# Reading a minibinder's interface with bacterial ribonuclease 3

Ribonuclease 3 is a bacterial enzyme that cuts double-stranded RNA. The site considered here is a mostly helical surface formed by its N-terminus and two later stretches of the chain.

Target sequence, possibly a single domain: MSVERIIGYEFKDKSLLELALTHASTATGKTYERLEFLGDRVLGMAVADTLYNKFPEEPEGDLARRLSALVQGETLAQIAREYALGDFIQLSEAERNSGGADNDHILADIVEAILGALYLDADYKTCQKVVSHLWGDRFYEMTQPPQHPKTRVQEWVQSKALGLPSYEIVGQSGPDHAPVFEVRLSVDGYDSVTARGRSRQEAEKKAANRFMKDKG

Starting minibinder, 63 residues: RLFLDFDYYNEYHAVAYVIRQQRRKGAPYDPEINRRLREAVADVDDPDEAVEIAEALYEELRR

The two are predicted to dock like this:
Amino acid sequence: MSVERIIGYEFKDKSLLELALTHASTATGKTYERLEFLGDRVLGMAVADTLYNKFPEEPEGDLARRLSALVQGETLAQIAREYALGDFIQLSEAERNSGGADNDHILADIVEAILGALYLDADYKTCQKVVSHLWGDRFYEMTQPPQHPKTRVQEWVQSKALGLPSYEIVGQSGPDHAPVFEVRLSVDGYDSVTARGRSRQEAEKKAANRFMKDKG
Amino acid sequence: RLFLDFDYYNEYHAVAYVIRQQRRKGAPYDPEINRRLREAVADVDDPDEAVEIAEALYEELRR
């Protein structure tokens, strides 16, 4: 019932939802693994579909990086914790006493299993709506090694309680087939930094790296 | 929001929003705080009011 309130869907077959919430520690023989397998694919499709529509100008490589970040186990576990899904997991007493309801792998598994159950009881479109809603603004987050220089700058300025960094194109030169972009990085209370690159993104990364090196 | 046909935005969503925003500021996850926040807003019908109550209580419990 409470999981149904979280996802905004009332199951026709409640046994599917119960199965999605049943961990192998219960030794019942009917546990969430097959639903997790199905849900993994449903989640991947729902997130990819959403990214394709939200970021029509981004190349496949950028979409793939966003997808990886949005469906990785750490992200699933964070979402599960935000919604306290651990409270609904069926675990053995021993597993629960060992902190199984707060275990990253178990939490990630049940998110996928719930989506697998939802797919079987409803349809893909319902799954897409639930993913879109629960992920919310996470679709606009990005974690990207080694373009992490911009992430490092953002984390650093937030650690200092400063305003968000600002990247501005201040020049573009060179021939159309080999342009050179110049980008300025501005952070409140600090000298601006400029850098050049063959793309806006390259110039931004270089400016971010230079800023972090200078401020260290 | 796509799920306005149900009572979709409830105490779980208000608390989740607050926890997500606090985590972005570097706050560690604390399941006891999460539970306390949900209890505090369980009967609050207005989503904006629920978030305000949860935010205020979060700051109190964190310290």

The site includes the target's hydrophobic Ile6, Tyr83 and Phe88, and its acidic Glu82, Asp87, Asp137 and Glu141. The binder faces it with its first helix, the flanking loops and part of its second helix.

All structures and binding effects described here come from computation, and none has been measured. Each mutant carries two replacements in the binder and is compared with the baseline, the best design so far.

## The acidic side of the site

What happens with Arg20→Gln and Tyr29→Arg?

Prediction: affinity falls sharply, and the model cannot place the binder with confidence. In the baseline, the binder's Arg20 forms salt bridges with the target's Glu82 and Asp137 and hydrogen-bonds to the backbone of Leu134 and Trp135. Glutamine is shorter and neutral. Meanwhile, the loop residue Tyr29, which rests against the target's Arg81, takes on the same charge as that neighbor. Either change could contribute.

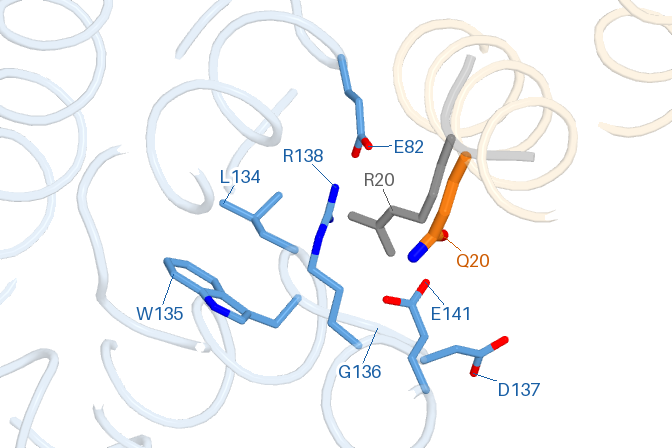
Arg20→Gln, with the old side chain in gray, the new one in orange and target residues, including Glu82, Leu134, Trp135 and Asp137, in blue. The close-ups each come from a single predicted structure, whose polar contacts are dashed; some don't hold up in repeat predictions, and the text doesn't count them.

How does the binder fare with Arg24→Tyr and Arg38→Trp?

Prediction: it is a much poorer binder. Arg24, on helix 1, paired with the target's Asp137 and Glu141, and tyrosine offers them hydrogen bonds without the charge. Arg38, on helix 2, paired with the target's Asp87, whereas tryptophan lies against Met1, Tyr83 and Ala84. The binder shifts, and its new contacts apparently fail to repay the lost salt bridges.

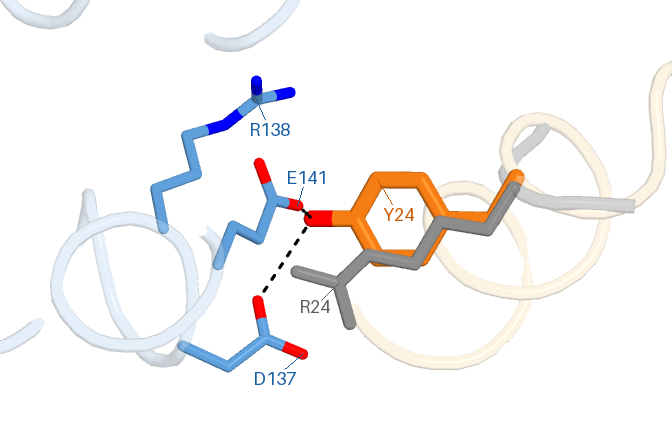
Arg24→Tyr beside the target's Asp137, Arg138 and Glu141.

## The Ile6 patch and the binder's periphery

What comes of Tyr12→Phe with Gln22→Glu?

Prediction: affinity rises, and this mutant becomes the baseline. Phe12, early in helix 1, keeps tyrosine's contacts with the target's Ser2, Ile6 and Phe88 and also touches Arg5. Position 22 has no lasting target contact before or after. Removing a hydroxyl plausibly suits this greasy patch, though Glu22 could help indirectly.

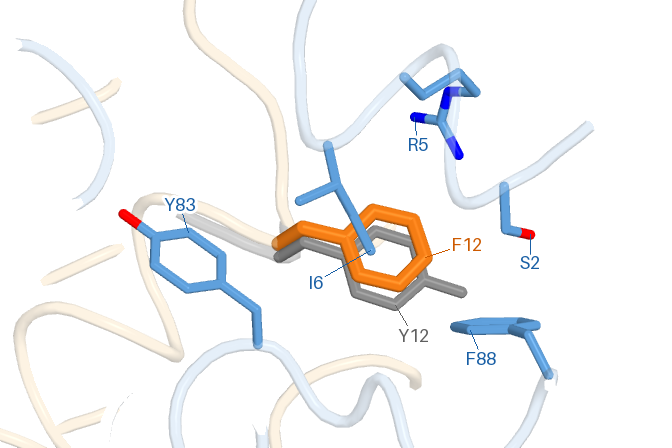
Tyr12→Phe among the target's Ser2, Arg5, Ile6, Tyr83 and Phe88.

What about Asp7→Glu and Phe12→Ser?

Prediction: this is a poorer binder. Position 7, in the opening loop, stays clear of the target. Ser12 gives up all of the ring's contacts and touches only the target's Met1, so the likely cost is leaving Ile6 and Phe88 without a hydrophobic partner at this position.

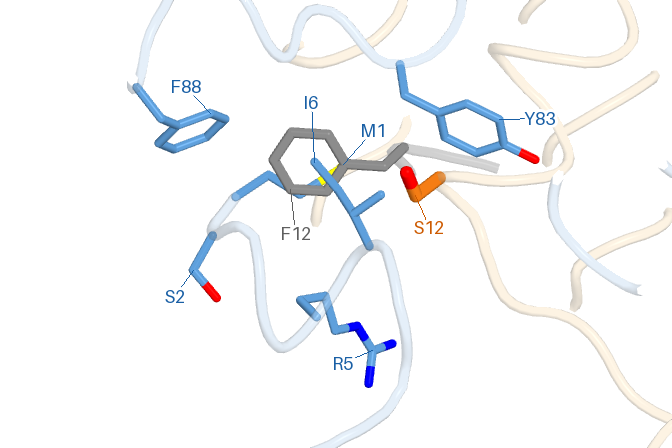
Phe12→Ser near the target's Met1, Ile6 and Phe88.

Where do Phe12→Glu and Asn34→Thr lead?

Prediction: affinity drops steeply. Of the ring's partners, Glu12 keeps only the target's Ile6, and it brings a charge to a nonpolar surface. On helix 2, Asn34 hydrogen-bonded to the target backbone at Arg81 and Glu82, while the shorter threonine merely grazes Arg81 and Ala84. A new salt bridge between binder Asp5 and target Lys54 does not appear to compensate.

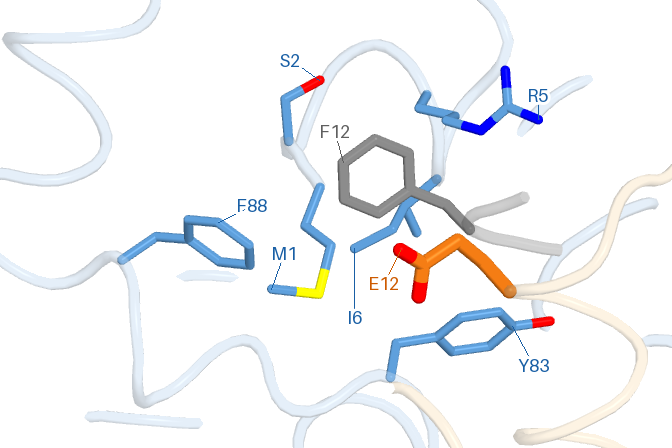
Phe12→Glu with the target's Arg5, Ile6, Tyr83 and Phe88.

What is the effect of Pro28→Arg and Glu32→Ala?

Prediction: affinity is essentially unchanged, and the baseline stays. Neither position, one in the connecting loop and one on helix 2, holds a contact with the target in either design. The binder's Arg35 gains a salt bridge to the target's Asp87, with no evident net benefit.

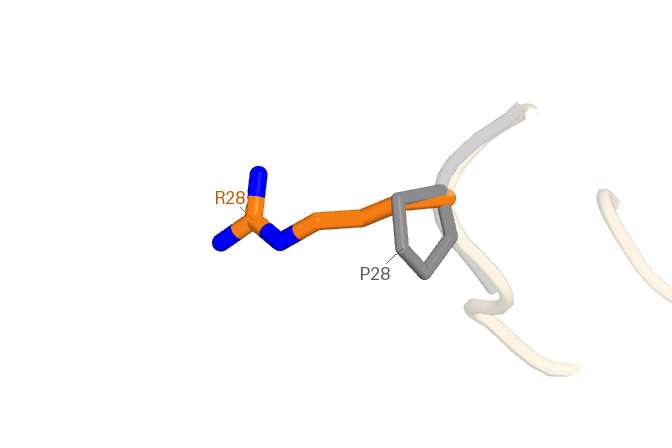
Pro28→Arg, with no target residue near enough to be drawn.

How does Phe12→Glu do alongside Arg23→Tyr?

Prediction: the result is a far poorer binder. Glu12 again touches only the target's Ile6. Tyr23, on helix 1, lies against the target's Arg81 and Glu82, replacing arginine's contact with Gln78 and salt bridge to Glu82, and the binder moves. Glu12 is common to two large losses, which casts suspicion on it without clearing Tyr23.

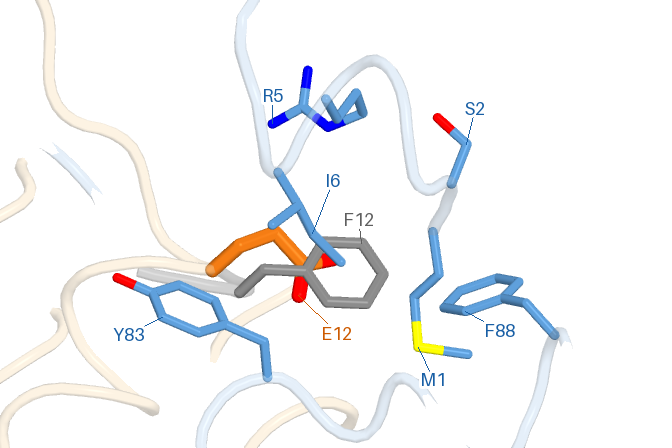
Phe12→Glu facing the target's Ser2, Ile6 and Phe88.

## Helix 1 around Glu82, and the flanking loops

What follows from Phe6→Tyr and Arg20→Val?

Prediction: affinity falls a long way, and no reliable binding arrangement emerges. Phe6, in the opening loop, touched the target's His133, and its replacement adds only a hydroxyl. Valine is the more drastic change, since it has neither the charge to pair with the target's Glu82 and Asp137 nor side-chain donors for the nearby backbone.

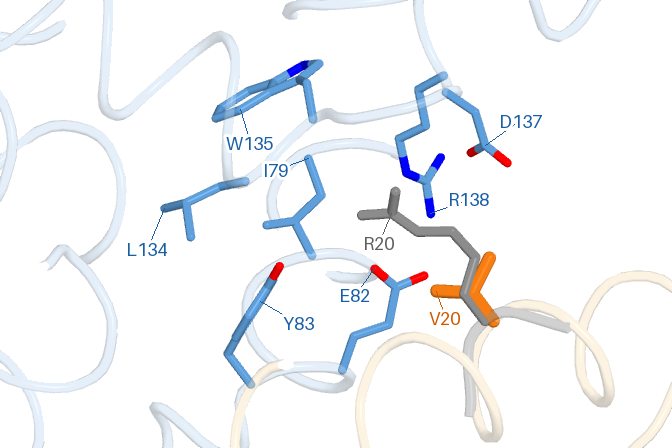
Arg20→Val, laid onto the baseline's pose, near the target's Glu82, Leu134, Trp135 and Asp137.

What do Tyr8→Leu and Arg23→Met bring?

Prediction: this is a better binder, and both replacements carry forward. Leu8, in the opening loop, keeps tyrosine's contact with the target's Gly8 and adds His133. Met23 still lies against the target's Gln78. It gives up the salt bridge to Glu82 but also removes a positive charge near the target's Arg138. Better packing, less repulsion or both could explain the gain.

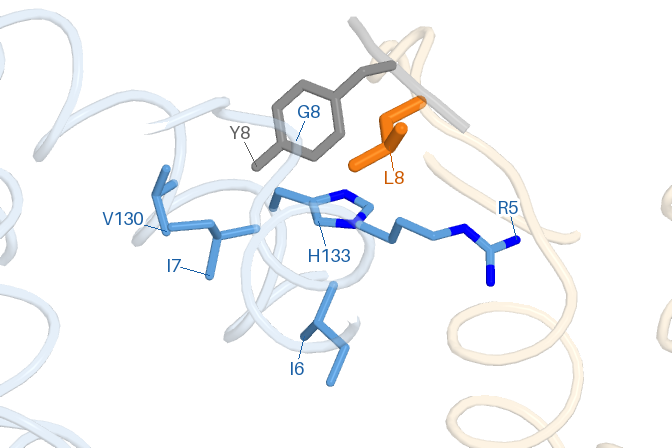
Tyr8→Leu beside the target's Ile7, Gly8 and His133.

How do Ile19→Leu and Arg20→Glu play out?

Prediction: affinity declines heavily, leaving the binder's position uncertain. Ile19 rested on the target's Glu82, and leucine is a conservative substitute. Glu20 reverses the charge facing the target's Glu82 and Asp137, which probably turns attraction into repulsion.

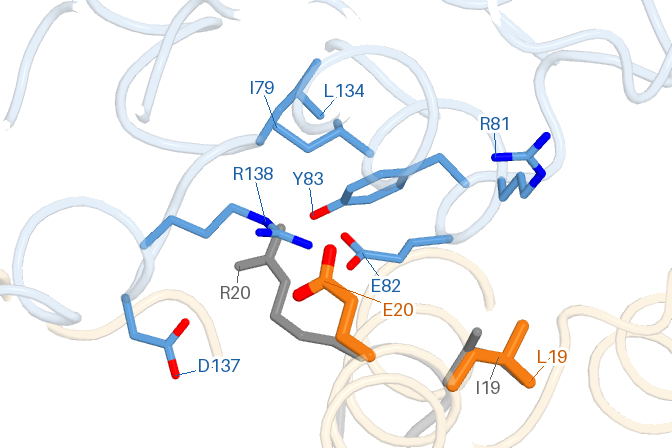
Arg20→Glu and Ile19→Leu, laid onto the baseline's pose, near the target's Glu82, Asp137 and Arg138.

And Arg20→Glu paired with Pro28→Phe?

Prediction: again a much poorer binder, with no dependable placement. Pro28 had no lasting target contact and was replaced earlier without net effect. That points to the loss of Arg20's salt bridges and backbone hydrogen bonds, although phenylalanine could also disturb the loop.

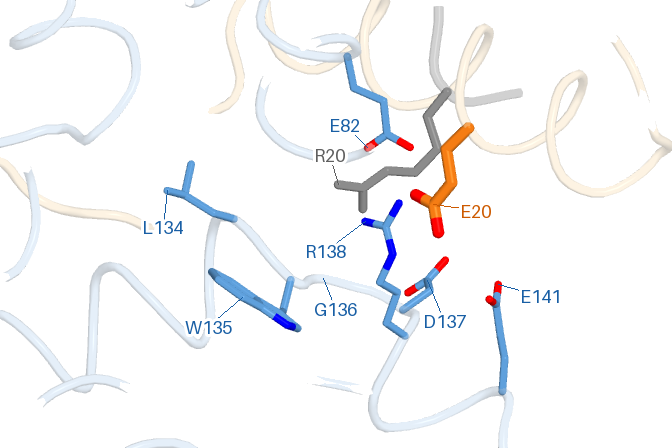
Arg20→Glu with the target's Glu82, Trp135, Asp137 and Arg138.

What results from Arg24→Gln and Tyr29→Phe?

Prediction: there is a large fall in affinity. Gln24 hydrogen-bonds to the target's Glu141 but cannot form arginine's salt bridges to it and Asp137. Phe29 stays against the target's Arg81 and reaches Asp102, but loses tyrosine's hydrogen bond to the Arg81 backbone. The binder's Arg20 also lets go of the target's Trp135 backbone. As with Tyr24, neutral hydrogen bonding seems a weak substitute for charge, though neither mutant isolates position 24.

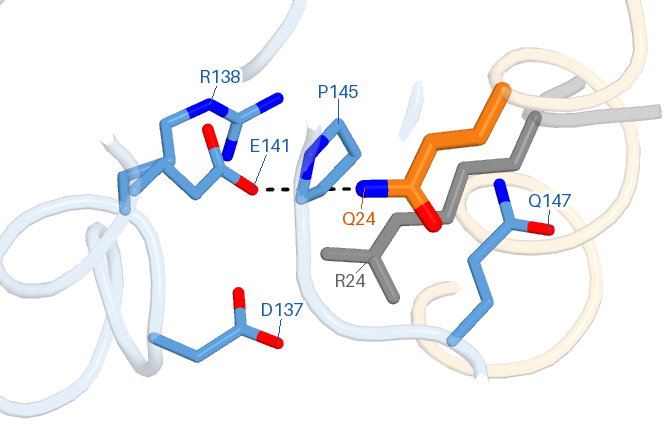
Arg24→Gln by the target's Asp137, Arg138 and Glu141.

## The start of helix 1

How does the design respond to Leu8→Ile and His13→Leu?

Prediction: it binds far less well. His13 hydrogen-bonded to the target's Ile6 backbone and to His133, and leaned on Tyr83. Leucine retains only a nonpolar contact with His133. Ile8, branched closer to its backbone than leucine, just brushes the target's Arg5 and Gly8. Both changes appear to loosen this end of the interface.

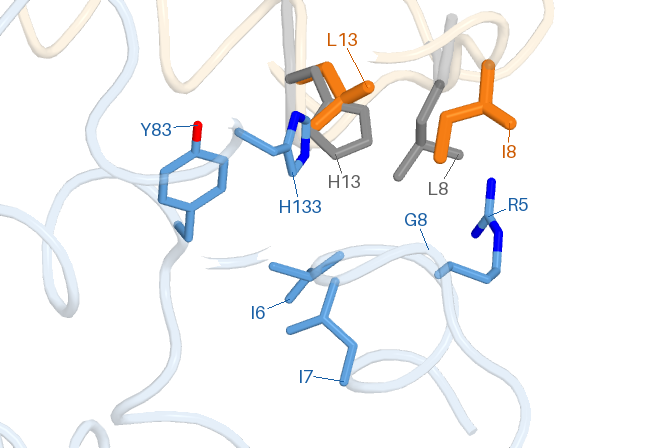
His13→Leu and Leu8→Ile near the target's Ile6, Gly8, Tyr83 and His133.

What happens with Leu8→Tyr and His13→Phe?

Prediction: affinity falls markedly. Phe13 touches the target's Tyr83 and His133 but makes none of histidine's hydrogen bonds, and neighboring Phe12 loses the target's Ser2 and Phe88. Tyr8 keeps only the target's Gly8. Since earlier baselines carried Tyr8, position 13 is the likelier main cause, suggesting that a ring alone is not enough there.

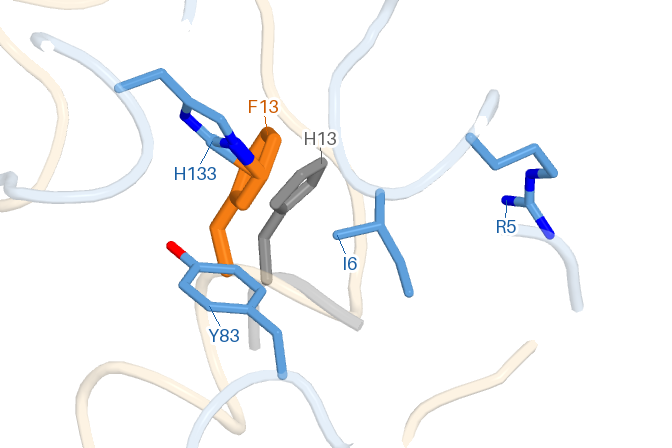
His13→Phe among the target's Arg5, Ile6, Tyr83 and His133.

What about Glu11→Pro with Ala16→Leu?

Prediction: the mutant is a far poorer binder and finds no convincing position on the target. Proline removes Glu11's salt bridge to the target's Arg5 and constrains the backbone where the helix begins. Ala16 sits against the target's Glu82 and Tyr83, where leucine may be too bulky. The two effects cannot be separated.

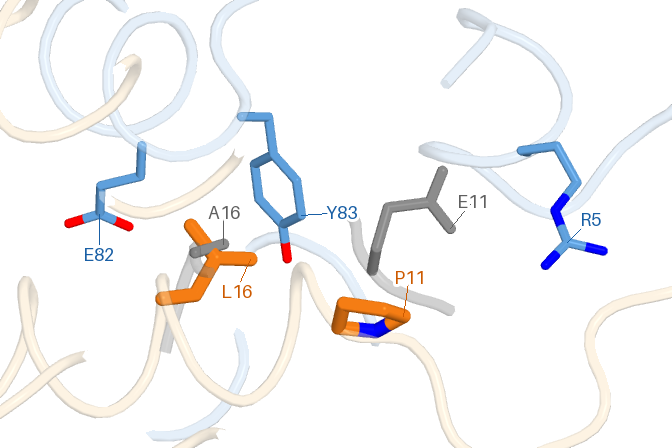
Ala16→Leu and Glu11→Pro with the target's Arg5, Glu82 and Tyr83.

## From the Arg81 backbone to the center of the site

Where do Lys25→Arg and Asn34→Gln take the design?

Prediction: affinity rises, making this the new baseline. Position 25, late in helix 1, has no lasting target contact either way. Gln34 preserves asparagine's hydrogen bonds to the target backbone at Arg81 and Glu82 and adds contact with Ala84. The binder's Tyr29 trades its hydrogen bond to the target's Arg81 for contact with Asp102. The longer amide may fit better, though Arg25 could contribute.

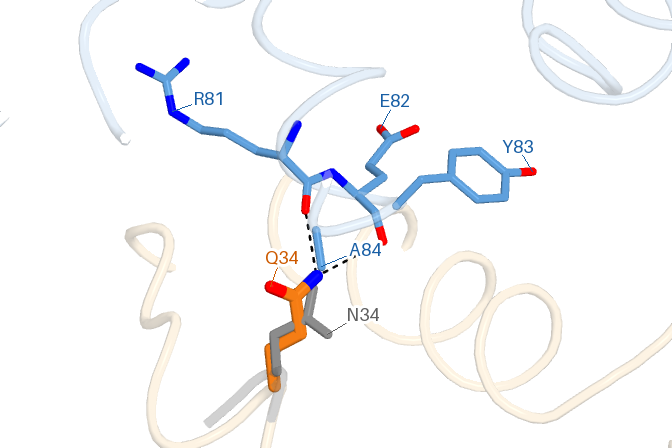
Asn34→Gln alongside the target's Arg81, Glu82, Tyr83 and Ala84.

What comes of His13→Val and Tyr29→Met?

Prediction: affinity falls greatly, and the binder's placement becomes unreliable. Valine's side chain cannot supply histidine's hydrogen bond to the target's Ile6 backbone, and methionine removes the ring that lay against the target's Arg81 and Asp102. The loss fits a need for polar contact at position 13, though Met29 may share the blame.

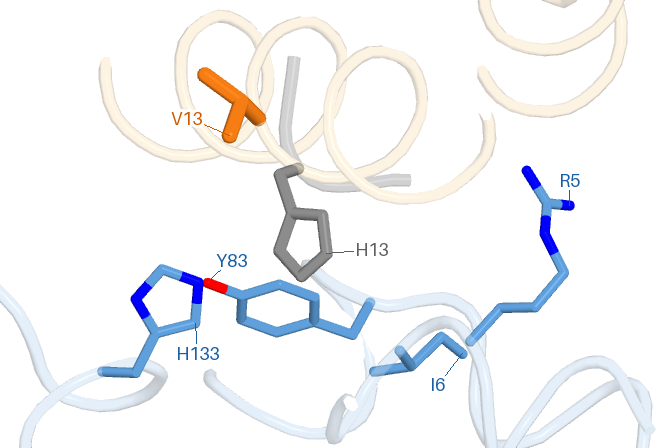
His13→Val, laid onto the baseline's pose, near the target's Ile6, Tyr83 and His133.

How does the binder do with Leu8→Ile and Arg20→Gly?

Prediction: it is a poorer binder. Ile8 makes no lasting target contact, and Gly20 scarcely reaches the target's Glu82. The binder shifts, pulling Ile19 and Met23 away from the target's Glu82 and Gln78. Losing Arg20's polar network plausibly hurts, but the contacts do not explain why the drop is milder than with the other replacements there.

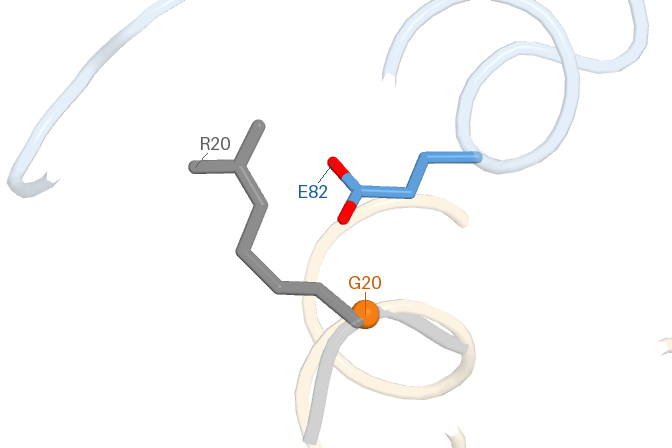
Arg20→Gly near the target's Glu82, with the baseline binder laid onto the mutant's pose.

## What this surface asks of a binder

The best design carries Tyr8→Leu, Tyr12→Phe, Gln22→Glu, Arg23→Met, Lys25→Arg and Asn34→Gln. It is a much better predicted binder than the starting design, with a confidently modelled interface.

Final sequence: RLFLDFDLYNEFHAVAYVIRQEMRRGAPYDPEIQRRLREAVADVDDPDEAVEIAEALYEELRR

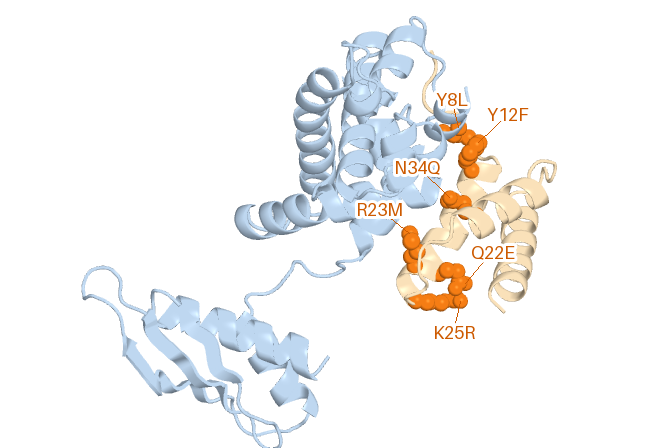
The final complex, with the target in pale blue, the binder in pale orange and side chains that differ from the start as orange spheres.

Because replacements came in pairs, the preferences at individual positions are inferences. The predictions favor keeping the binder's Arg20, which engages the target's Glu82, Asp137 and nearby backbone, and Arg24, which pairs with Asp137 and Glu141. Binder Arg38 and Glu11 extend the charge matching to target Asp87 and Arg5, on thinner evidence. At position 23, near the target's Arg138, neutral methionine serves well.

Toward the target's N-terminus, the predictions favor a nonpolar ring at binder position 12 against Ile6 and Phe88, histidine at 13 to hydrogen-bond with the Ile6 backbone, and leucine at 8 beside Gly8 and His133. Around the target's Arg81 to Ala84, they favor a long amide at 34, tyrosine at 29 and probably a small residue at 16.

They weigh against neutral or acidic side chains at 20, losing the charge at 24, serine or glutamate at 12, and purely hydrophobic replacements at 13.